Substitutions in a minibinder against the ribonuclease VapC

The starting design was a 76-residue minibinder with four helices, set against the bacterial ribonuclease VapC. All structures and binding outcomes described here were computational predictions, and none was measured experimentally.

Target sequence: MRVFLDTNVLVAAFATRGLCADVLRDVLAEHELVVGEVVLAELGRALTRRLRLPETAVEEILEFLREHEVVPKPKEPASLPVRDLADRWILASALAARANVLITGDRDLLDIAAPAPLRILDPRAFWELARRRR

Starting design: MRRRSRTRALLLRDPGDFLLRTGHGDNAARYFEDELAELAARLAADPDDERARDRYANVDEDYRAAVEQYRRRRAA

Backbone model:
């Protein structure tokens, strides 16, 4: 599957062992990681400003992610009824990436009816699917 | 071995260990603490903010994992 992870899932996945790290590791091993330029920009800002990482550590993470498929920022944010503009850009990016799954913890995204074949799952729901296939 | 090659191997196999193994475990723990404080302030201002409540629960889970991982590494 083509799997698109939102910014906060990626922050948690690199910050600590746990569900998000396990999800990322599974995607890297068993699926196709697809990343958006919107997400890379948001992630770079979060790593720099909120985690206060040095530029070298931030670059190592971003360069690693850029080894996978990267979709450019879409021309328009998604028109679906989502309150937060950032969420509309995330959704538009996942759709432009032709992702099968968008993994997010954001309730506003989880509650929308995504256009097929996109499924919007939280990390736990995705992890439970991965376990069943094993 | 080149640094990029060892970094790539770590990120592929154990992405959640990256910050701790590169010396940034305190930064990770502080990040989750700051997120929890921000979300707690939002809930104090609006106790019915369901998005903040859900986010707080998720971040708290990540924070506990980060503190546990950091303490085990220091003890080793």
């Amino acid at each position: 599957m083509r799997v698109f992870l939102d910014t906060n899932v990626l922050v948690a996945a690199f910050a600590t062992r746990g569900l998000c790290a396990d999800v990322l590791r599974d995607v890297l091993a068993e699926h196709e990681l697809v990343v958006g330029e919107v997400v890379l920009a948001e992630l770079g800002r979060a790593l720099t400003r909120r985690l206060r990482l040095p530029e070298t550590a931030v670059e190592e993470i971003l360069e690693f992610l850029r080894e996978h498929e990267v979709v450019p920022k879409p021309k328009e944010p998604a028109s679906l009824p989502v309150r937060d503009l950032a969420d509309r850009w995330i959704l538009a990016s996942a759709l432009a990436a032709r992702a099968n799954v968008l993994i997010t913890g954001d309730r506003d995204l989880l509650d929308i009816a995504a256009p097929a074949p996109l499924r919007i799952l939280d990390p736990r729901a995705f992890w439970e699917l991965a376990r069943r296939r094993r | 071995m080149r640094r990029r090659s060892r970094t790539r191997a770590l990120l592929l196999r154990d992405p959640g260990d990256f910050l701790l193994r590169t010396g940034h475990g305190d930064n990770a723990a502080r990040y989750f603490e700051d997120e929890l404080a921000e979300l707690a302030a939002r809930l104090a201002a609006d106790p019915d903010d369901e998005r903040a409540r859900d986010r707080y629960a998720n971040v708290d889970e990540d924070y506990r994992a980060a503190v546990e991982q950091y303490r085990r590494r220091r003890a080793a």

Helices 1 and 2 of the binder covered a hydrophobic patch that included target Phe14, Leu28, Ile61 and Phe64. Helix 3 lay against target Ala15 and the stretch from Arg50 to Pro54. Helix 4 ran from target Asp87, Asp106 and Asp108 to the loop bearing Thr16 and Arg17. Each step was compared with the parent sequence, the best design up to that point.

Step 1. L11V shortened a helix 1 leucine that rested against target Phe14 and Phe64. Predicted affinity for the variant stayed about the same, and the parent sequence was retained. Valine reached both rings, which suggested that a smaller hydrophobic residue sufficed, although binder Leu12 lost contact with Phe64.

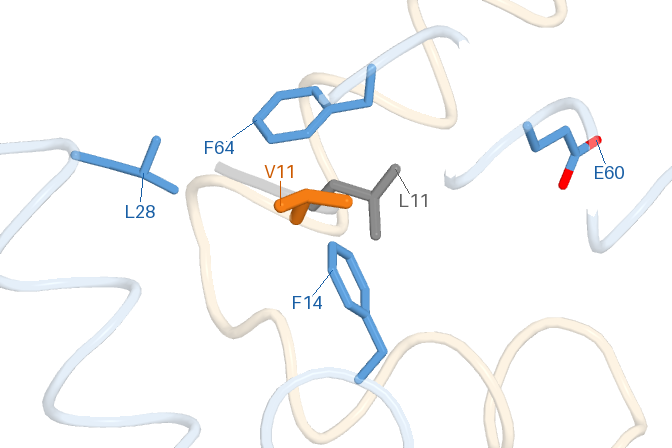
L11V beside target Phe14, Leu28, Glu60 and Phe64, with the old side chain gray, the new one orange and target residues blue. The close-ups each come from a single predicted structure, whose polar contacts are dashed; the text goes by what most predictions agree on, which may be fewer bonds.

Step 2. R51K replaced a helix 4 arginine that formed salt bridges with target Asp87, Asp106 and Asp108. The effect on predicted binding was favorable, and the variant became the parent sequence. Lysine kept those bridges and also nestled against Asp108. Its compact charged group may have fitted the acidic cluster better than arginine's broad one.

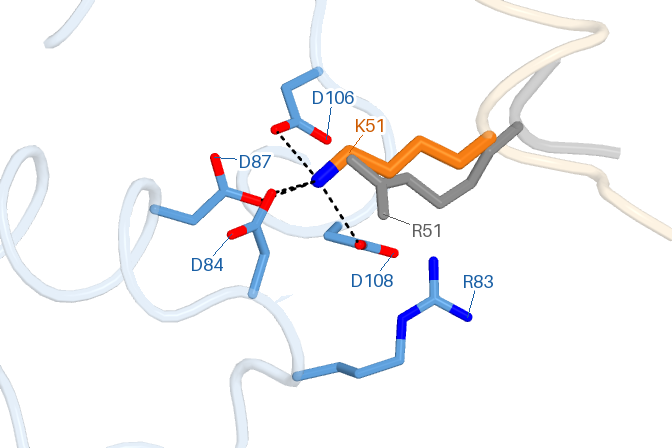
R51K with target Arg83, Asp84, Asp87, Asp106 and Asp108.

Step 3. L19F+R55H altered a helix 2 leucine lying against target Phe14, Ala15 and Leu53, and a helix 4 arginine that grazed target Asn8. The variant showed much poorer predicted binding and was discarded. Phe19 additionally reached target Leu47 and Leu51, and His55 hydrogen-bonded to the target Gly105 backbone. However, binder Asn27 lost its hold on target Arg52 and Leu53, and binder Glu38 its bridge to target Arg50. The larger ring may have displaced helix 3, but neither substitution was isolated.

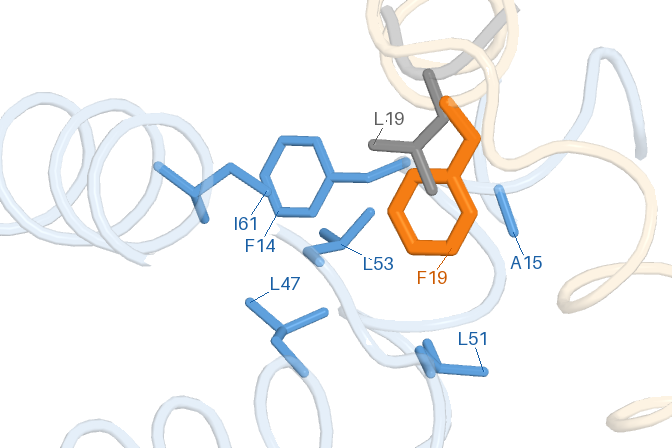
L19F with target Phe14, Ala15, Leu47, Leu51, Leu53 and Ile61.

Step 4. L11K+N27L changed the leucine against target Phe14 and Phe64, and a helix 3 asparagine that hydrogen-bonded to the backbone of target Leu51 and Arg52. Predicted affinity fell sharply, and the pair was dropped. Lys11 found no lasting partner, while Leu27 touched target Leu53 and Pro54 without the hydrogen bonds. Either a charge at the hydrophobic patch or the missing amide could have been responsible.

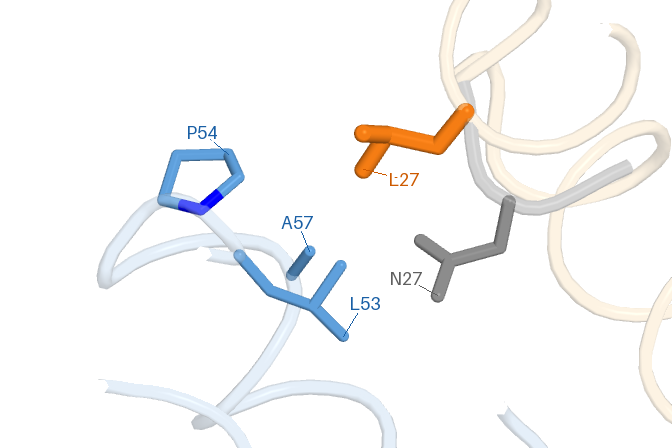
N27L with target Leu53, Pro54 and Ala57, the old binder superimposed on the new pose.

Step 5. R13Q+P15S replaced a helix 1 arginine that brushed target Arg25, and a helix 2 proline seated against target Phe14, Leu24 and Arg25. The effect on modelled binding was strongly detrimental, so the parent sequence stood. Gln13 remained peripheral. Ser15 kept Phe14 and hydrogen-bonded to the target Ala13 backbone but lost Leu24 and Arg25, and binder Gly16 lost its backbone bond to target Arg17. Proline's rigid, nonpolar ring was the likelier loss, though it was not tested separately.

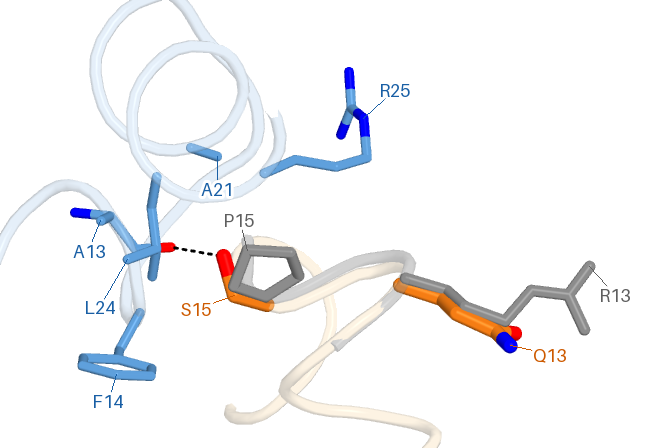
R13Q+P15S with target Ala13, Phe14, Ala21, Leu24 and Arg25.

Step 6. R55K exchanged the helix 4 arginine that only skimmed target Asn8. The variant showed poorer predicted binding and was not kept. Lysine touched Asn8 just as lightly, while binder Leu19 lost contact with target Phe14. The local contacts did not explain the decline.

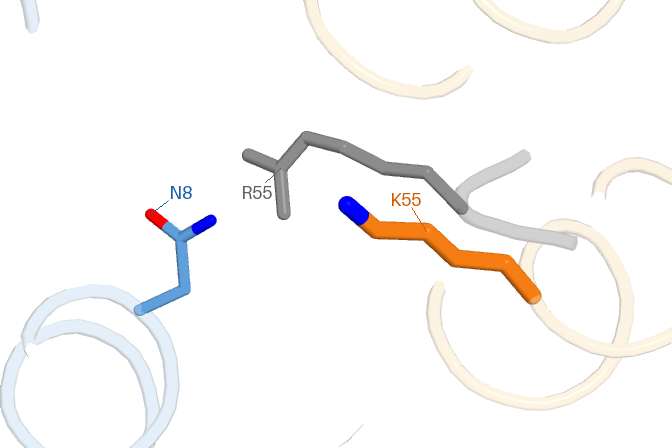
R55K with target Asn8.

Step 7. D34R+A65N changed a helix 3 aspartate with no stable target partner, and a helix 4 alanine at the edge of target Thr16 and Arg17. Predicted affinity rose, and both substitutions entered the parent sequence. Arg34 hydrogen-bonded to the target Arg50 backbone and lay along target Arg52 despite their like charges. Asn65 met Thr16 and bonded to the Arg17 backbone. These additions plausibly outweighed a lost bridge from binder Glu61 to target Arg124, though their separate shares were unknown.

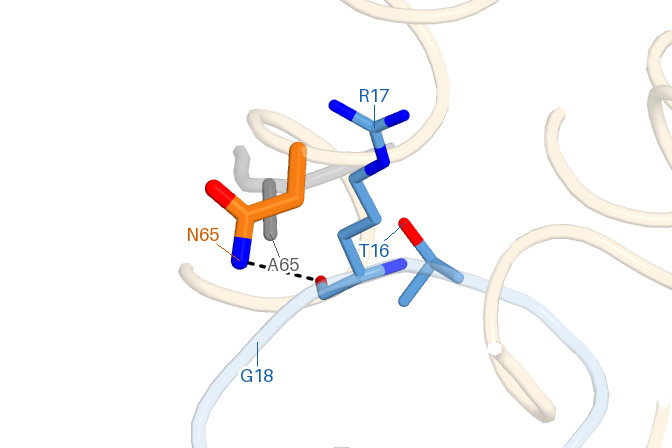
A65N with target Thr16, Arg17 and Gly18.

Step 8. T7D+K51V replaced a helix 1 threonine resting on target Glu60, and the lysine bridging target Asp87, Asp106 and Asp108. The effect on predicted binding was detrimental, and neither was retained. Asp7 put a negative charge beside Glu60, and Val51 gave up the bridges, scarcely reaching Asp108. Both changes looked electrostatically unfavorable, and new bridges from binder Arg8 to target Glu60 and Glu63 apparently did not compensate.

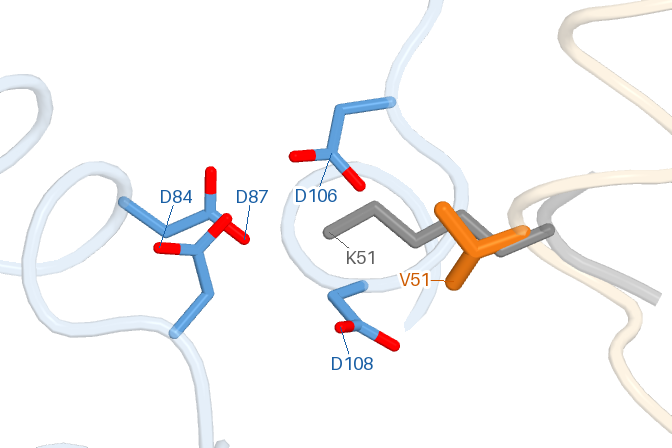
K51V with target Asp84, Asp87, Asp106 and Asp108.

Step 9. F18L+N27V altered a helix 2 phenylalanine lying against target Glu60 and Ile61, and the asparagine bonded to the backbone of target Leu51 and Arg52. The variant showed far poorer predicted binding and was set aside. It could not be placed reliably on the target, so its contacts were unknown. Valine cannot make asparagine's side-chain hydrogen bonds, a possible cause shared with step 4, but losing the aromatic ring may also have mattered.

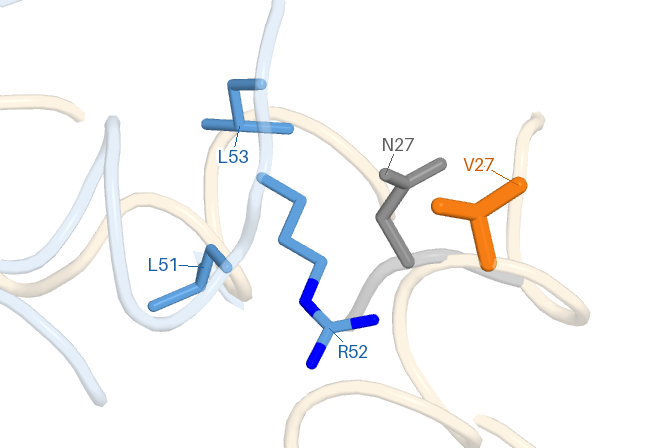
N27V with target Leu51, Arg52 and Leu53, the variant superimposed on the earlier design's pose.

Step 10. L12F+F18P changed a helix 1 leucine touching target Leu28 and Phe64, and the phenylalanine against target Glu60 and Ile61. Predicted affinity dropped steeply, leaving the parent sequence in place. Again the binding arrangement was too uncertain to interpret. Proline may have distorted helix 2, or the added ring may have crowded the patch. Removal of binder Phe18 was common to this step and the previous one.

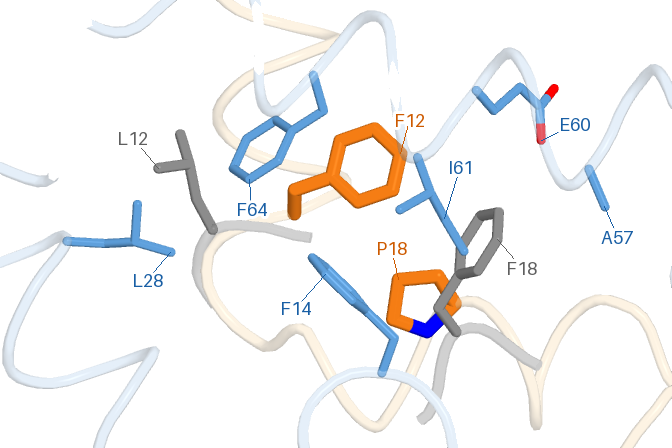
L12F+F18P with target Phe14, Leu28, Ala57, Glu60, Ile61 and Phe64, the variant superimposed on the earlier design's pose.

Step 11. D17G+E50R replaced a helix 2 aspartate bridging target Arg17, and a helix 4 glutamate bridging target Arg107. The effect on computed binding was favorable, and this became the parent sequence. Gly17 hardly met the target, and binder Arg50 lay against the like-charged Arg107, so the direct contacts did not explain the gain. A small resettling may have contributed: binder Asp14 took over the bridge to Arg17, binder Leu11 reached target Ile61, and binder Arg13 made a backbone hydrogen bond with target Arg25.

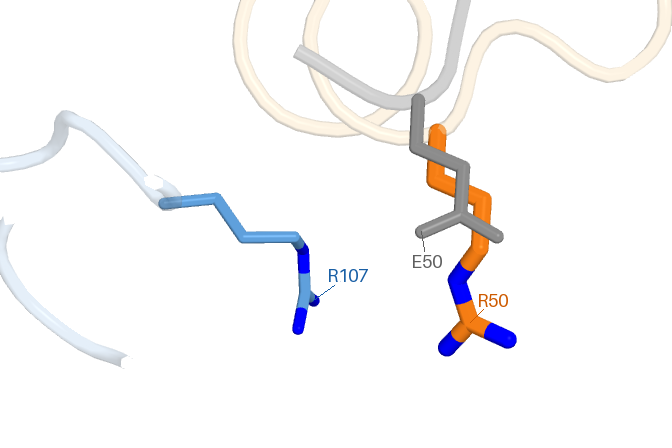
E50R with target Arg107.

Step 12. T7V+D62E altered the threonine on target Glu60 and a helix 4 aspartate that rested against target Thr16. The variant showed poorer predicted binding and was not adopted. Val7 still touched Glu60, whereas Glu62 moved from Thr16 to target Ala12, and binder Arg13 lost its bond with target Arg25. The longer acid may have fitted less well, but this pair alone could not establish that.

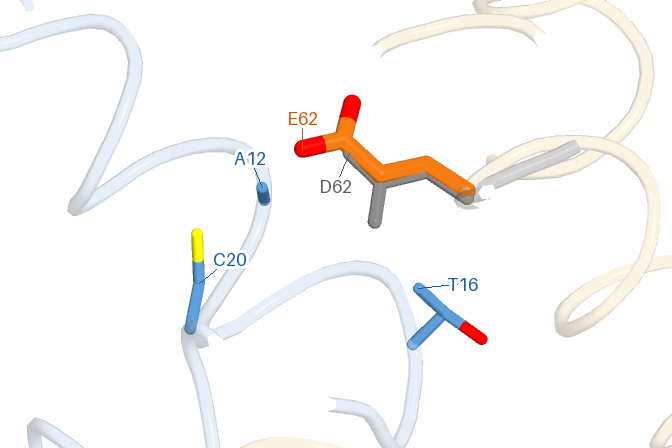
D62E with target Ala12, Thr16 and Cys20.

Step 13. L20M+A28I changed a helix 2 leucine marginally touching target Arg17, and a helix 3 alanine facing target Ala15. Predicted affinity went down, and the pair was discarded. Met20 had no consistent partner. Ile28 still met Ala15, but binder Asn27, Phe32 and Glu38 lost contacts with target Leu53, Thr16 and Arg50, respectively. This suggested, without proving, that the branched side chain pushed helix 3 out of place.

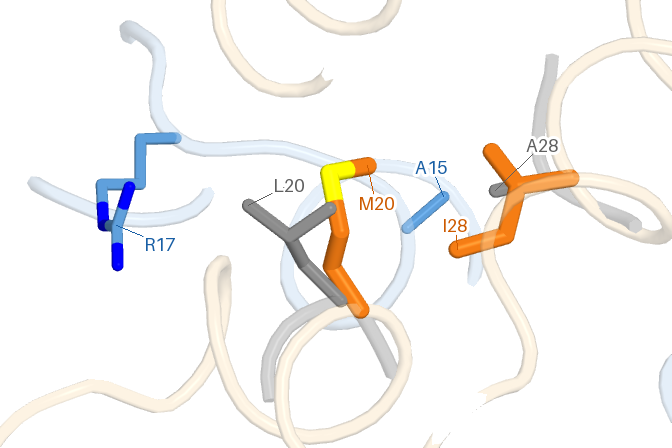
L20M+A28I with target Ala15 and Arg17.

Step 14. D14S+Y31H replaced the loop aspartate bridging target Arg17, and a helix 3 tyrosine set against target Val11, Arg50 and Leu51. The effect on predicted binding was severely detrimental, and the parent sequence was kept. Ser14 lost the bridge, His31 no longer reached Val11, and helix 1 shed contacts with target Leu28, Ile61 and Phe64. The lost charge, the smaller ring or both may have loosened the interface.

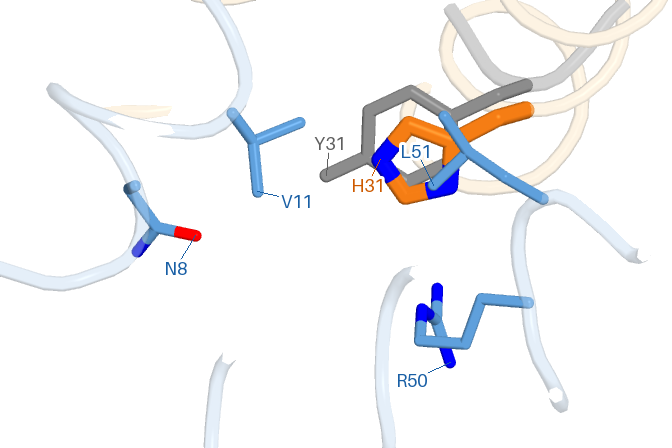
Y31H with target Asn8, Val11, Arg50 and Leu51.

Step 15. A57E+D62E altered a helix 4 alanine that did not engage the target, and the aspartate against target Thr16. The variant showed poorer modelled binding and was dropped. Glu57 remained unengaged, and Glu62 again traded Thr16 for target Ala12. The recurrence pointed toward the extra length at position 62.

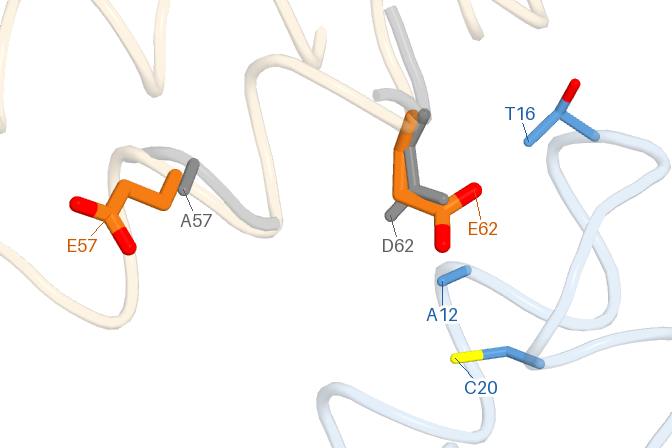
A57E+D62E with target Ala12, Thr16 and Cys20.

Step 16. T7V alone replaced the threonine resting on target Glu60. Predicted affinity was essentially unchanged, and the parent sequence stayed. The similarly shaped valine kept that contact, so the hydroxyl seemed dispensable, as did the bond between binder Arg13 and target Arg25, which disappeared again. By comparison, D62E was the probable cause of the decline in step 12.

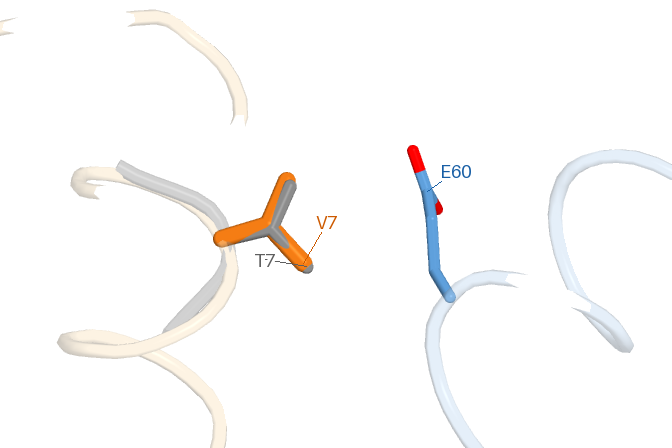
T7V with target Glu60.

Step 17. D14E+Q69H changed the aspartate bridging target Arg17, and a helix 4 glutamine hydrogen-bonded to target Thr16 and the Arg17 backbone. The effect on predicted binding was strongly detrimental, and neither was carried forward. Glu14 kept the charge but lost the bridge, only grazing target Arg25. His69 touched Arg17 without the hydrogen bonds. Both losses fell on the same target loop, which probably required precise side-chain geometry.

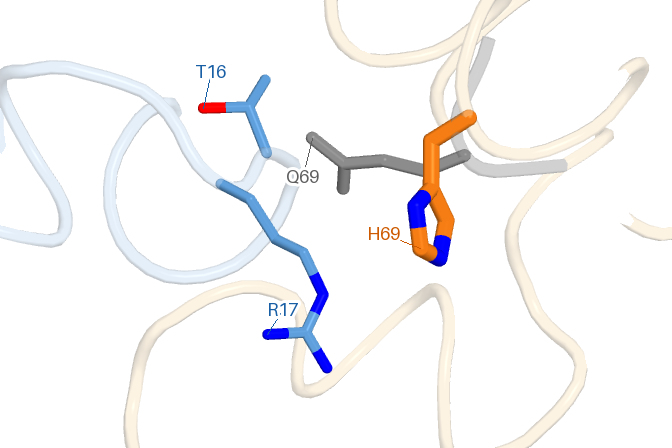
Q69H with target Thr16 and Arg17.

The best design was therefore that of step 11, carrying D17G+D34R+E50R+R51K+A65N. Its predicted binding was far better than that of the starting design, and its interface was modelled with confidence.

Final design: MRRRSRTRALLLRDPGGFLLRTGHGDNAARYFERELAELAARLAADPDDRKARDRYANVDEDYRNAVEQYRRRRAA

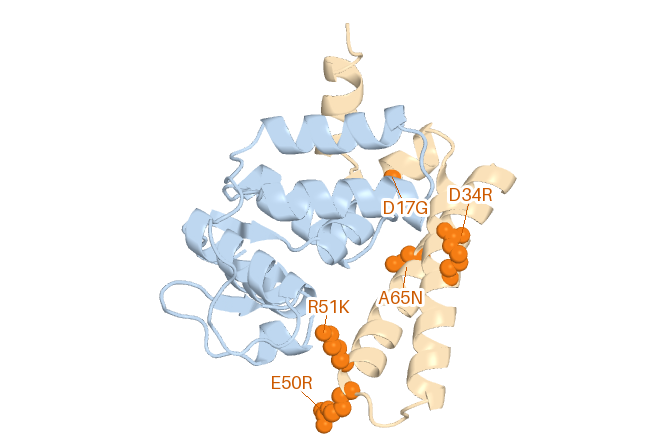
The whole final complex, with the target pale blue, the binder pale orange and side chains that differ from the start as orange spheres.

Overall, the predictions favored hydrophobic cover of the patch around target Phe14 and Phe64 by binder Leu11, Leu12, Pro15, Phe18 and Leu19, with valine tolerated at positions 7 and 11. Along helix 3 they favored Asn27 and Arg34 bonding to the backbone of target Arg50 to Arg52, a small residue at position 28 and tyrosine at position 31. The target's aspartate cluster was best met by lysine at binder position 51, and its Thr16–Arg17 loop by binder Asp14, Asp62, Asn65 and Gln69. Arginine was preferred to lysine at binder position 55, for unclear reasons.

The predictions disfavored variants that added bulk at binder positions 12, 19 or 28, removed Pro15, Phe18 or Asn27, put a charge at positions 7 or 11, or lengthened the aspartates at 14 and 62. Most of this evidence came from paired substitutions, so it applied less firmly to any single position.